# Single substitutions in a minibinder against nuclear transport factor 2

The target was nuclear transport factor 2 from *Agaricus bisporus*.

Target sequence: MDLAAQFTQFYYPTFAANRAGLAALYRDDSKLTWEGGQVVGQAAIVEKLTTLPFQKVEHKVLTTDMQPMENNNLIIVVTGLLVVDDSQNPLQFSQAFVLKQVEQSFYVQNDVFRLNYGS

Starting binder sequence: MSEKEKVKKLIDKNKSRLEEKFGKVYPAIPILIEEGEILFFPAFVESDDVEEVLKAYEEMFKDIEESDLSEKIKKTMKRELEIIKKVYLKLYQ

A model of the two together, with the target as the first chain:
């Protein structure tokens, strides 16, 4: 199982079960762009994630791509389906992460999330 | 015993202890063990019993320090646990 699969299999179930617990993955230099709105820093990112307007959420990952970057960083691009509040109409999403390695761990330095709206 | 197996043992011990006291424990700390492998250390609990949670974190710090893990891994795990402890306090204090 590659690093991207290991990360997503940790990240998305944690997002569903204990979104506040993701706070430790973000730092003061982390940036989140959620549907075009940017927030910066651990506290603001956690506030954004915990105030999203849904009670239950499940991510069904369809594709995962990864590339190494300089300084042992890793970019991960995910596409999949987002199921909100047990809806039978899943939403398509794309999400990109940049993981920055620090010693024997890492954190999310950049996080970009988009829903793919159909008309 | 490999470093991976030593980390897994510590993870299992701490997961069991936290589950007994607080019920649900969430994975929170990624630890890079080998090229291409991550172990997730379960360390976040949803409990408003701040004193008991802090006692549990002190026990976890002690277990990490007393382990046979390399100093590099111990340093990483202790630093990440400090971050989790700070996050917990921001949410529950």
């Amino acid at each position: 199982m590659d690093l991207a699969a290991q990360f997503t299999q940790f990240y998305y179930p944690t997002f569903a079960a204990n979104r506040a617990g993701l706070a430790a993955l973000y730092r003061d230099d982390s940036k989140l762009t959620w549907e075009g709105g940017q927030v910066v820093g651990q506290a603001a990112i956690v506030e954004k994630l915990t105030t999203l307007p849904f009670q239950k959420v499940e991510h069904k990952v369809l594709t995962t791509d990864m590339q190494p970057m300089e300084n042992n960083n890793l970019i991960i691009v995910v596409t999949g389906l987002l199921v909100v509040d047990d809806s039978q109409n899943p939403l398509q999403f794309s999400q990109a992460f940049v993981l920055k390695q620090v010693e024997q761990s890492f954190y999310v330095q950049n996080d970009v999330f988009r829903l793919n709206y159909g008309s | 015993m490999s470093e991976k197996e030593k980390v897994k043992k510590l993870i299992d011990k701490n997961k069991s202890r936290l589950e007994e006291k607080f019920g649900k424990v969430y994975p929170a700390i990624p630890i890079l063990i080998e090229e291409g492998e991550i172990l997730f250390f379960p360390a976040f609990v949803e409990s408003d019993d701040v004193e008991e949670v802090l006692k549990a974190y002190e026990e976890m710090f002690k277990d990490i320090e007393e382990s046979d893990l390399s100093e590099k891994i111990k340093k990483t795990m202790k630093r990440e646990l400090e971050i989790i402890k700070k996050v917990y306090l921001k949410l529950y204090q």

No experimental measurements were involved; all structures and binding effects are computational predictions.

## Design 1: Lys75→Arg

The starting binder was the first reference, the best design so far, on which each substitution was made and judged. Arginine replaced Lys75 in its third helix, where the lysine lay against target Glu103 and formed a salt bridge with it.

The substitution was predicted to be beneficial, and Arg75 was carried forward in the new reference. It kept the salt bridge, though not the packing. Its broad guanidinium group may have paired more favourably with the carboxylate on this target loop.

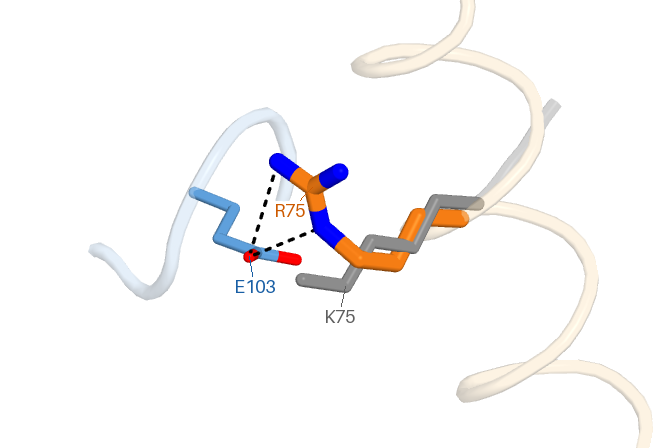
Lys75→Arg beside target Glu103, with the old side chain in gray, the new one in orange and the target in blue. These views use one predicted model apiece and draw its polar contacts as dashes; some don't hold up in repeat predictions, and the text doesn't count them.

## Design 2: Glu37→Val

Glu37, in the binder's second strand, only grazed target Leu3 and Gln6. Its replacement by valine was predicted to be deleterious, and the reference stood.

Valine made the same marginal contacts, while binder Arg79 lost a hydrogen bond to the backbone of target Val102. The local contacts did not explain the result.

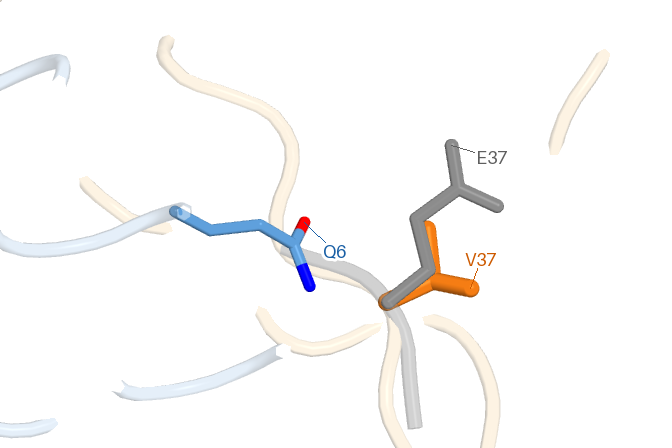
Glu37→Val, shown with target Gln6.

## Design 3: Pro27→Gln

Glutamine was introduced in the binder's first strand in place of Pro27, which rested against target Phe10. The effect was predicted to be neutral, and the reference kept its proline.

Gln27 also lay against Phe10. Its methylene groups probably offered the aromatic ring a surface comparable to that of proline.

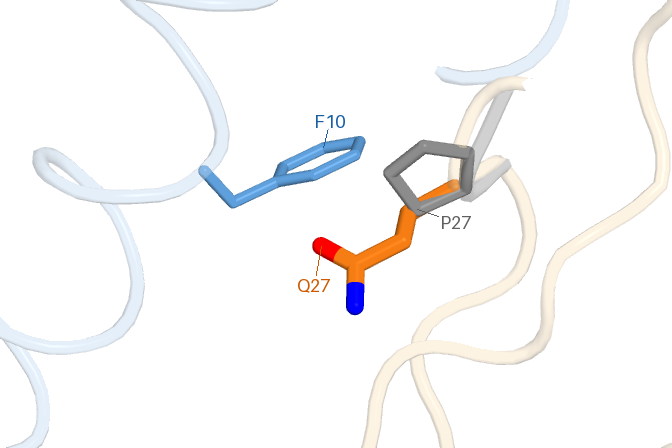
Pro27→Gln next to target Phe10.

## Design 4: Glu37→Asp

Binder Glu37, at the fringe of target Leu3 and Gln6, was shortened to aspartate. This design was set aside because the substitution was predicted to be deleterious.

Asp37 retained only a faint contact with Gln6. Since neither valine nor aspartate matched glutamate, reach may have mattered as well as any role for charge, although such sparse contacts left the cause uncertain.

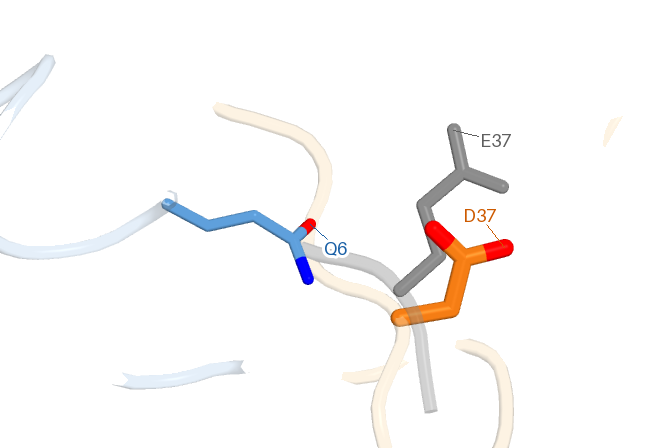
Glu37→Asp, shown with target Gln6.

## Design 5: Ile38→Asp

Aspartate took the place of Ile38 in the binder's second strand. The isoleucine nestled against target Leu3, Gln6 and Phe106, and its backbone formed a hydrogen bond with Gln6.

The substitution was predicted to be strongly deleterious and was discarded. The binder could not be placed reliably on the target, so no new contacts could be assigned. Burying a carboxylate beside leucine and phenylalanine would probably have cost both hydration and hydrophobic packing.

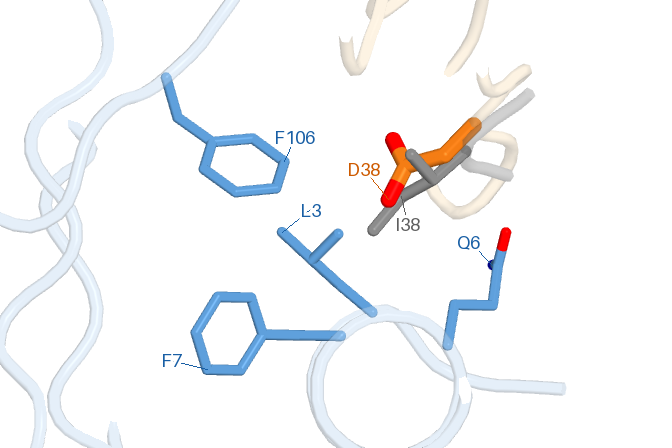
Ile38→Asp with target Leu3, Gln6, Phe7 and Phe106.

## Design 6: Lys90→Tyr

Near the end of the binder's third helix, Lys90 made a glancing contact with target Ala43. Tyrosine at this position was predicted to be deleterious, so lysine was retained.

Tyr90 brushed target Glu47 instead, without substantial packing. These contacts gave no clear explanation, though a flexible, charged residue may simply have suited the edge of the interface better.

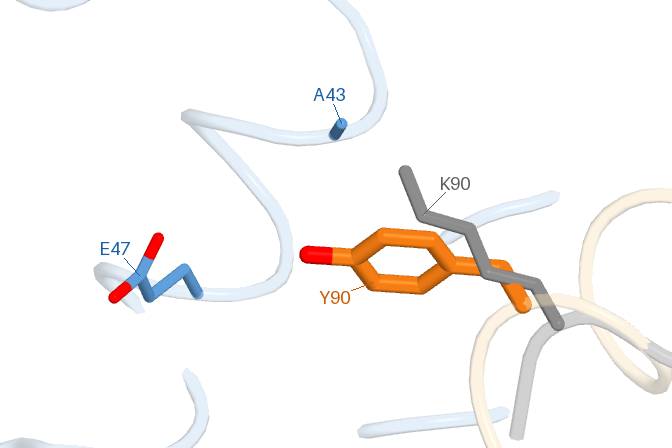
Lys90→Tyr with target Ala43 and Glu47.

## Design 7: Phe40→Met

Phe40, a second-strand binder residue lying against target Phe10, was exchanged for methionine. The exchange was predicted to be deleterious and left the reference unchanged.

Met40 still reached Phe10, which suggested that the nature of the contact mattered. A rigid aromatic ring probably complemented the target's ring better than a flexible thioether chain did.

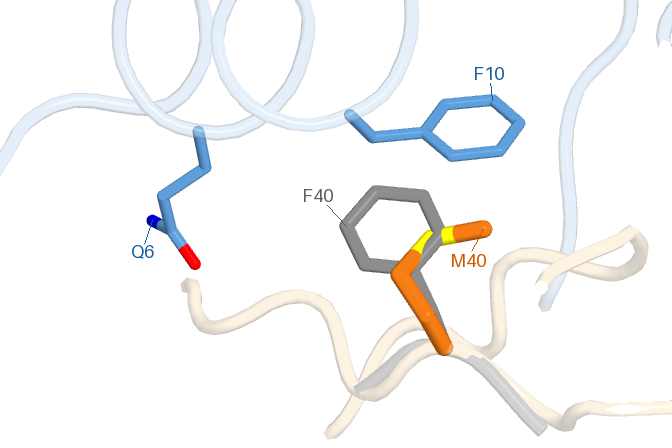
Phe40→Met near target Gln6 and Phe10.

## Design 8: Thr76→Tyr

Tyrosine replaced Thr76 in the binder's third helix. The threonine fitted against target Gln104 and Ser105 and formed a hydrogen bond with the Gln104 backbone.

Predicted to be strongly deleterious, the substitution was not adopted. Tyr76 contacted Ser105 and formed a hydrogen bond with it, but no longer engaged Gln104. Binder Leu32 also lost its packing against both residues and a backbone hydrogen bond to Gln104. The ring was probably too large for the site and disturbed the seating of the target loop.

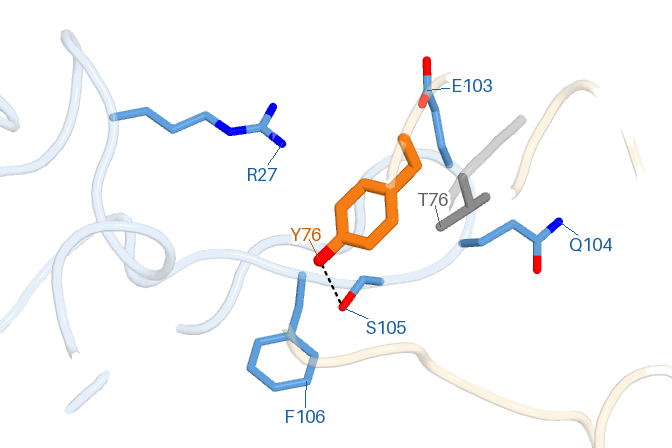
Thr76→Tyr with target Arg27 and the segment from Glu103 to Phe106.

## Design 9: Leu32→Tyr

Leu32, in the binder's first strand, contacted target Gln101, Gln104, Ser105 and Phe106. Its backbone was hydrogen-bonded to Gln104, including a link between the two main chains. Substituting tyrosine was predicted to be deleterious, and leucine stayed.

Tyr32 preserved the hydrogen bonds and the packing against Gln101 and Gln104, but not that against Ser105 and Phe106. Branched leucine apparently fitted this surface better than a long, flat ring.

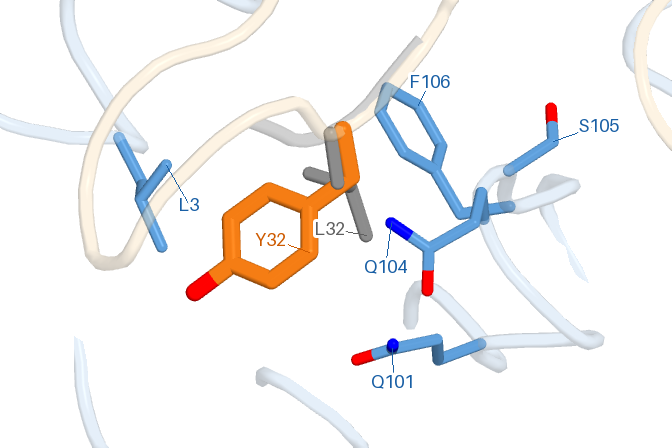
Leu32→Tyr among target Leu3, Gln101, Gln104, Ser105 and Phe106.

## Design 10: Val87→Phe

Val87, which met target Ala23 from the binder's third helix, was enlarged to phenylalanine. The larger residue was predicted to be deleterious and was not kept.

Phe87 held the Ala23 contact and extended to target Val46. However, binder Tyr26, Phe44 and Ile83 lost their packing against target Ala17, Asn18 and Ala24, respectively. The added bulk may have shifted the binder, gaining a local contact at the expense of the wider fit.

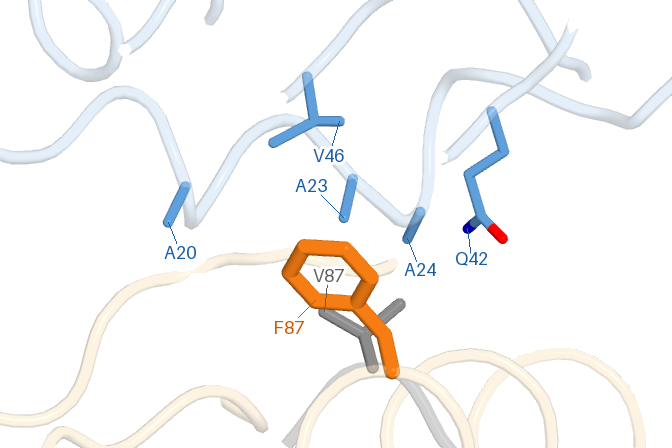
Val87→Phe with target Ala20, Ala23, Ala24, Gln42 and Val46.

## Design 11: Ile73→Ser

Serine was substituted for Ile73, a third-helix binder residue that leaned against target Gln104. This was predicted to be strongly deleterious, and the reference was retained.

Ser73 formed hydrogen bonds with Gln104 through both its backbone and its side chain. Yet binder Leu32 and Thr76 each lost a hydrogen bond to Gln104, and binder Arg79 lost its bond to the backbone of target Val102. Isoleucine probably held Gln104 in a position that supported this network, which the new polar contacts could not replace.

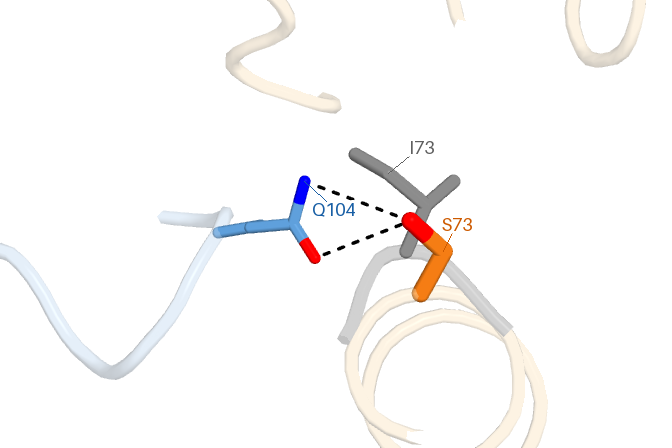
Ile73→Ser beside target Gln104.

## Design 12: Glu80→Ser

Glu80, in the binder's third helix, formed a salt bridge with target Arg27 and lay against target Ser105. Serine here was predicted to be deleterious, so glutamate remained.

Ser80 only skimmed target Ala24 and Arg27. Binder Arg79 lost its hydrogen bond to target Val102 and its salt bridge with target Glu103, while binder Ile83 traded target Ala24 for Ala23. Serine lacked the charge and length to pair with Arg27, and losing that pair may have loosened neighbouring interactions.

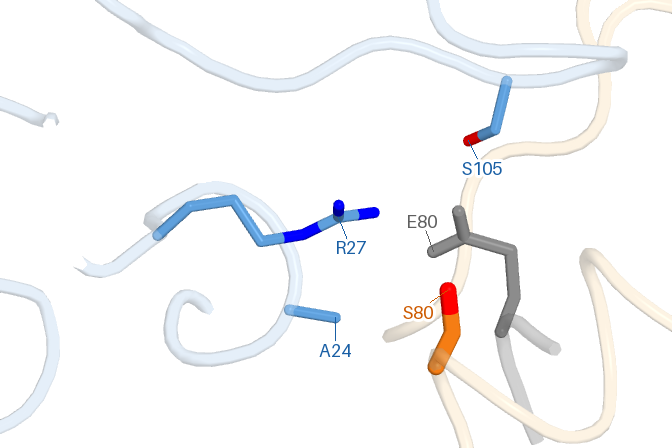
Glu80→Ser with target Ala24, Arg27 and Ser105.

## Design 13: Ile84→Val

Ile84, in the binder's third helix, sat against target Ala24 and was trimmed to valine. The substitution was predicted to be beneficial, and Val84 joined Arg75 in the new reference.

Valine itself made little contact with Ala24, but binder Val87 now settled against that residue. Removing a methyl group may have let the binder helix sit more comfortably on this alanine-rich target helix.

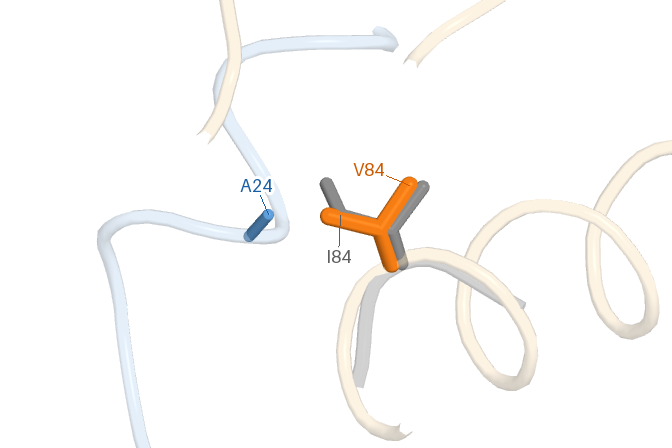
Ile84→Val next to target Ala24.

## Design 14: Pro30→Val

Valine replaced Pro30 in the binder's first strand. The proline ring fitted against target Leu25 and Phe106, and its backbone formed a hydrogen bond with target Ser105.

The design was dropped, as the substitution was predicted to be strongly deleterious. Val30 kept the hydrogen bond but lost the hydrophobic contacts. Binder Leu32, Phe44 and Val87 also lost packing against target Ser105, Asn18 and Ala24, respectively, although binder Glu46 gained a hydrogen bond to Asn18. Proline's compact ring and restricted backbone probably provided a fit that valine could not reproduce.

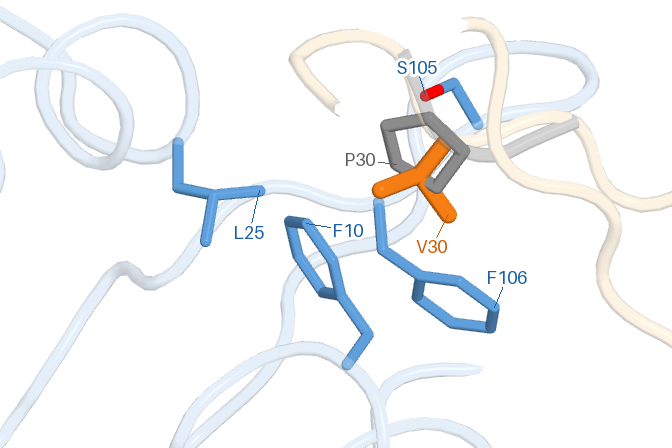
Pro30→Val among target Phe10, Leu25, Ser105 and Phe106.

## Design 15: Ile31→His

Ile31, in the binder's first strand, had only marginal contact with target Gln104. Histidine in its place was predicted to be strongly deleterious and was not carried forward.

His31 lay more fully against Gln104, and binder Ile29 and Glu46 gained contacts with target Ala24 and Asn18, respectively. The flanking binder residues fared worse: Pro30 lost its hydrogen bond to target Ser105, and Leu32 lost a hydrogen bond to Gln104 and its packing against target Gln101. Isoleucine, which favours strand conformations, may have served mainly to position these neighbours.

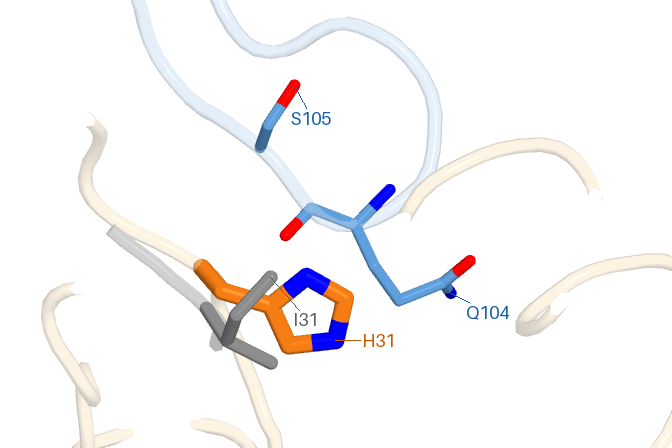
Ile31→His with target Gln104 and Ser105.

## Design 16: Ile38→Ser

Serine was placed at binder position 38, where isoleucine contacted target Leu3, Gln6 and Phe106 and made a backbone hydrogen bond to Gln6. The effect was predicted to be strongly deleterious, and the reference stood.

Ser38 kept the backbone bond and added a side-chain bond to Gln6, but lost the packing. Binder Leu32 and Phe40 picked up contacts with Leu3 and Phe106, respectively, while binder Gly36 lost its hydrogen bond to Gln6, among other shifts. Taken with the aspartate result, this suggested that the site needed a substantial nonpolar side chain.

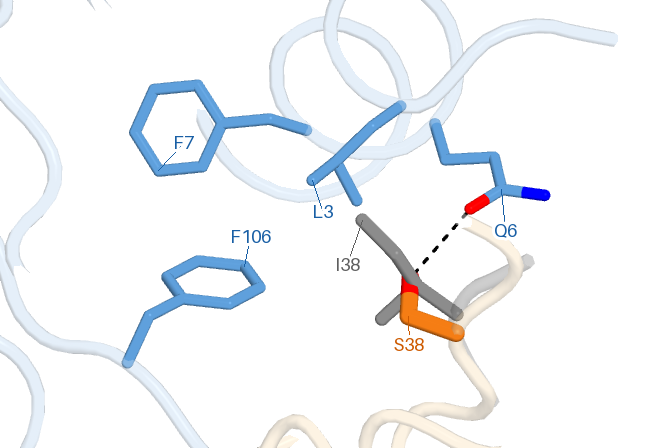
Ile38→Ser with target Leu3, Gln6, Phe7 and Phe106.

## Lys75→Arg and Ile84→Val together

Design 13 was the best overall. It carried Lys75→Arg and Ile84→Val, a combination predicted to be beneficial relative to the starting binder, and its interface was modelled with confidence.

Final binder sequence: MSEKEKVKKLIDKNKSRLEEKFGKVYPAIPILIEEGEILFFPAFVESDDVEEVLKAYEEMFKDIEESDLSEKIKRTMKRELEIVKKVYLKLYQ

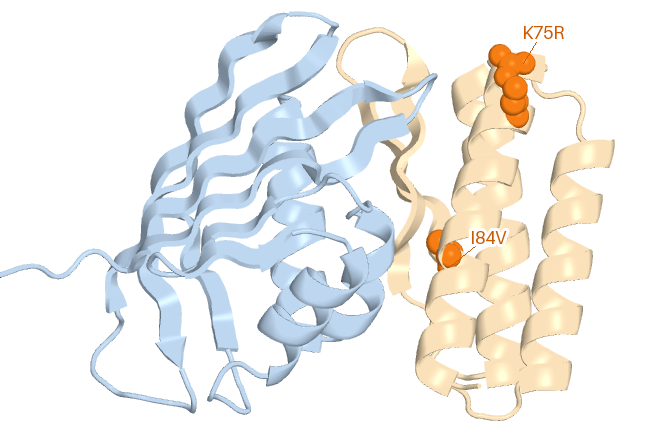
The final complex, with the target in pale blue, the binder in pale orange and the side chains of Arg75 and Val84 as orange spheres.

The predictions favoured a closely fitted nonpolar surface on the binder's strands: Pro30 against target Leu25 and Phe106, Leu32 against target Gln104 through Phe106, Ile38 against target Leu3 and Phe106, and aromatic Phe40 against target Phe10. Binder Ile31 appeared to support this surface indirectly, whereas position 27 tolerated glutamine.

Along the binder's third helix, they favoured nonpolar Ile73 and small, hydrogen-bonding Thr76 at target Gln104, arginine at position 75 alongside Arg79 opposite target Glu103, and acidic Glu80 opposite target Arg27. Compact valines at binder positions 84 and 87 suited the surface around target Ala23 and Ala24. At the periphery, binder Glu37 and Lys90 were preferred to the alternatives tried, for unclear reasons.

The predictions argued against small polar residues at binder positions 38 and 73, aromatic bulk at 32, 76 and 87, and removal of the salt bridge at 80. A new hydrogen bond or contact was not favoured when it came at the cost of the surrounding fit, particularly along the target segment from Gln101 to Phe106.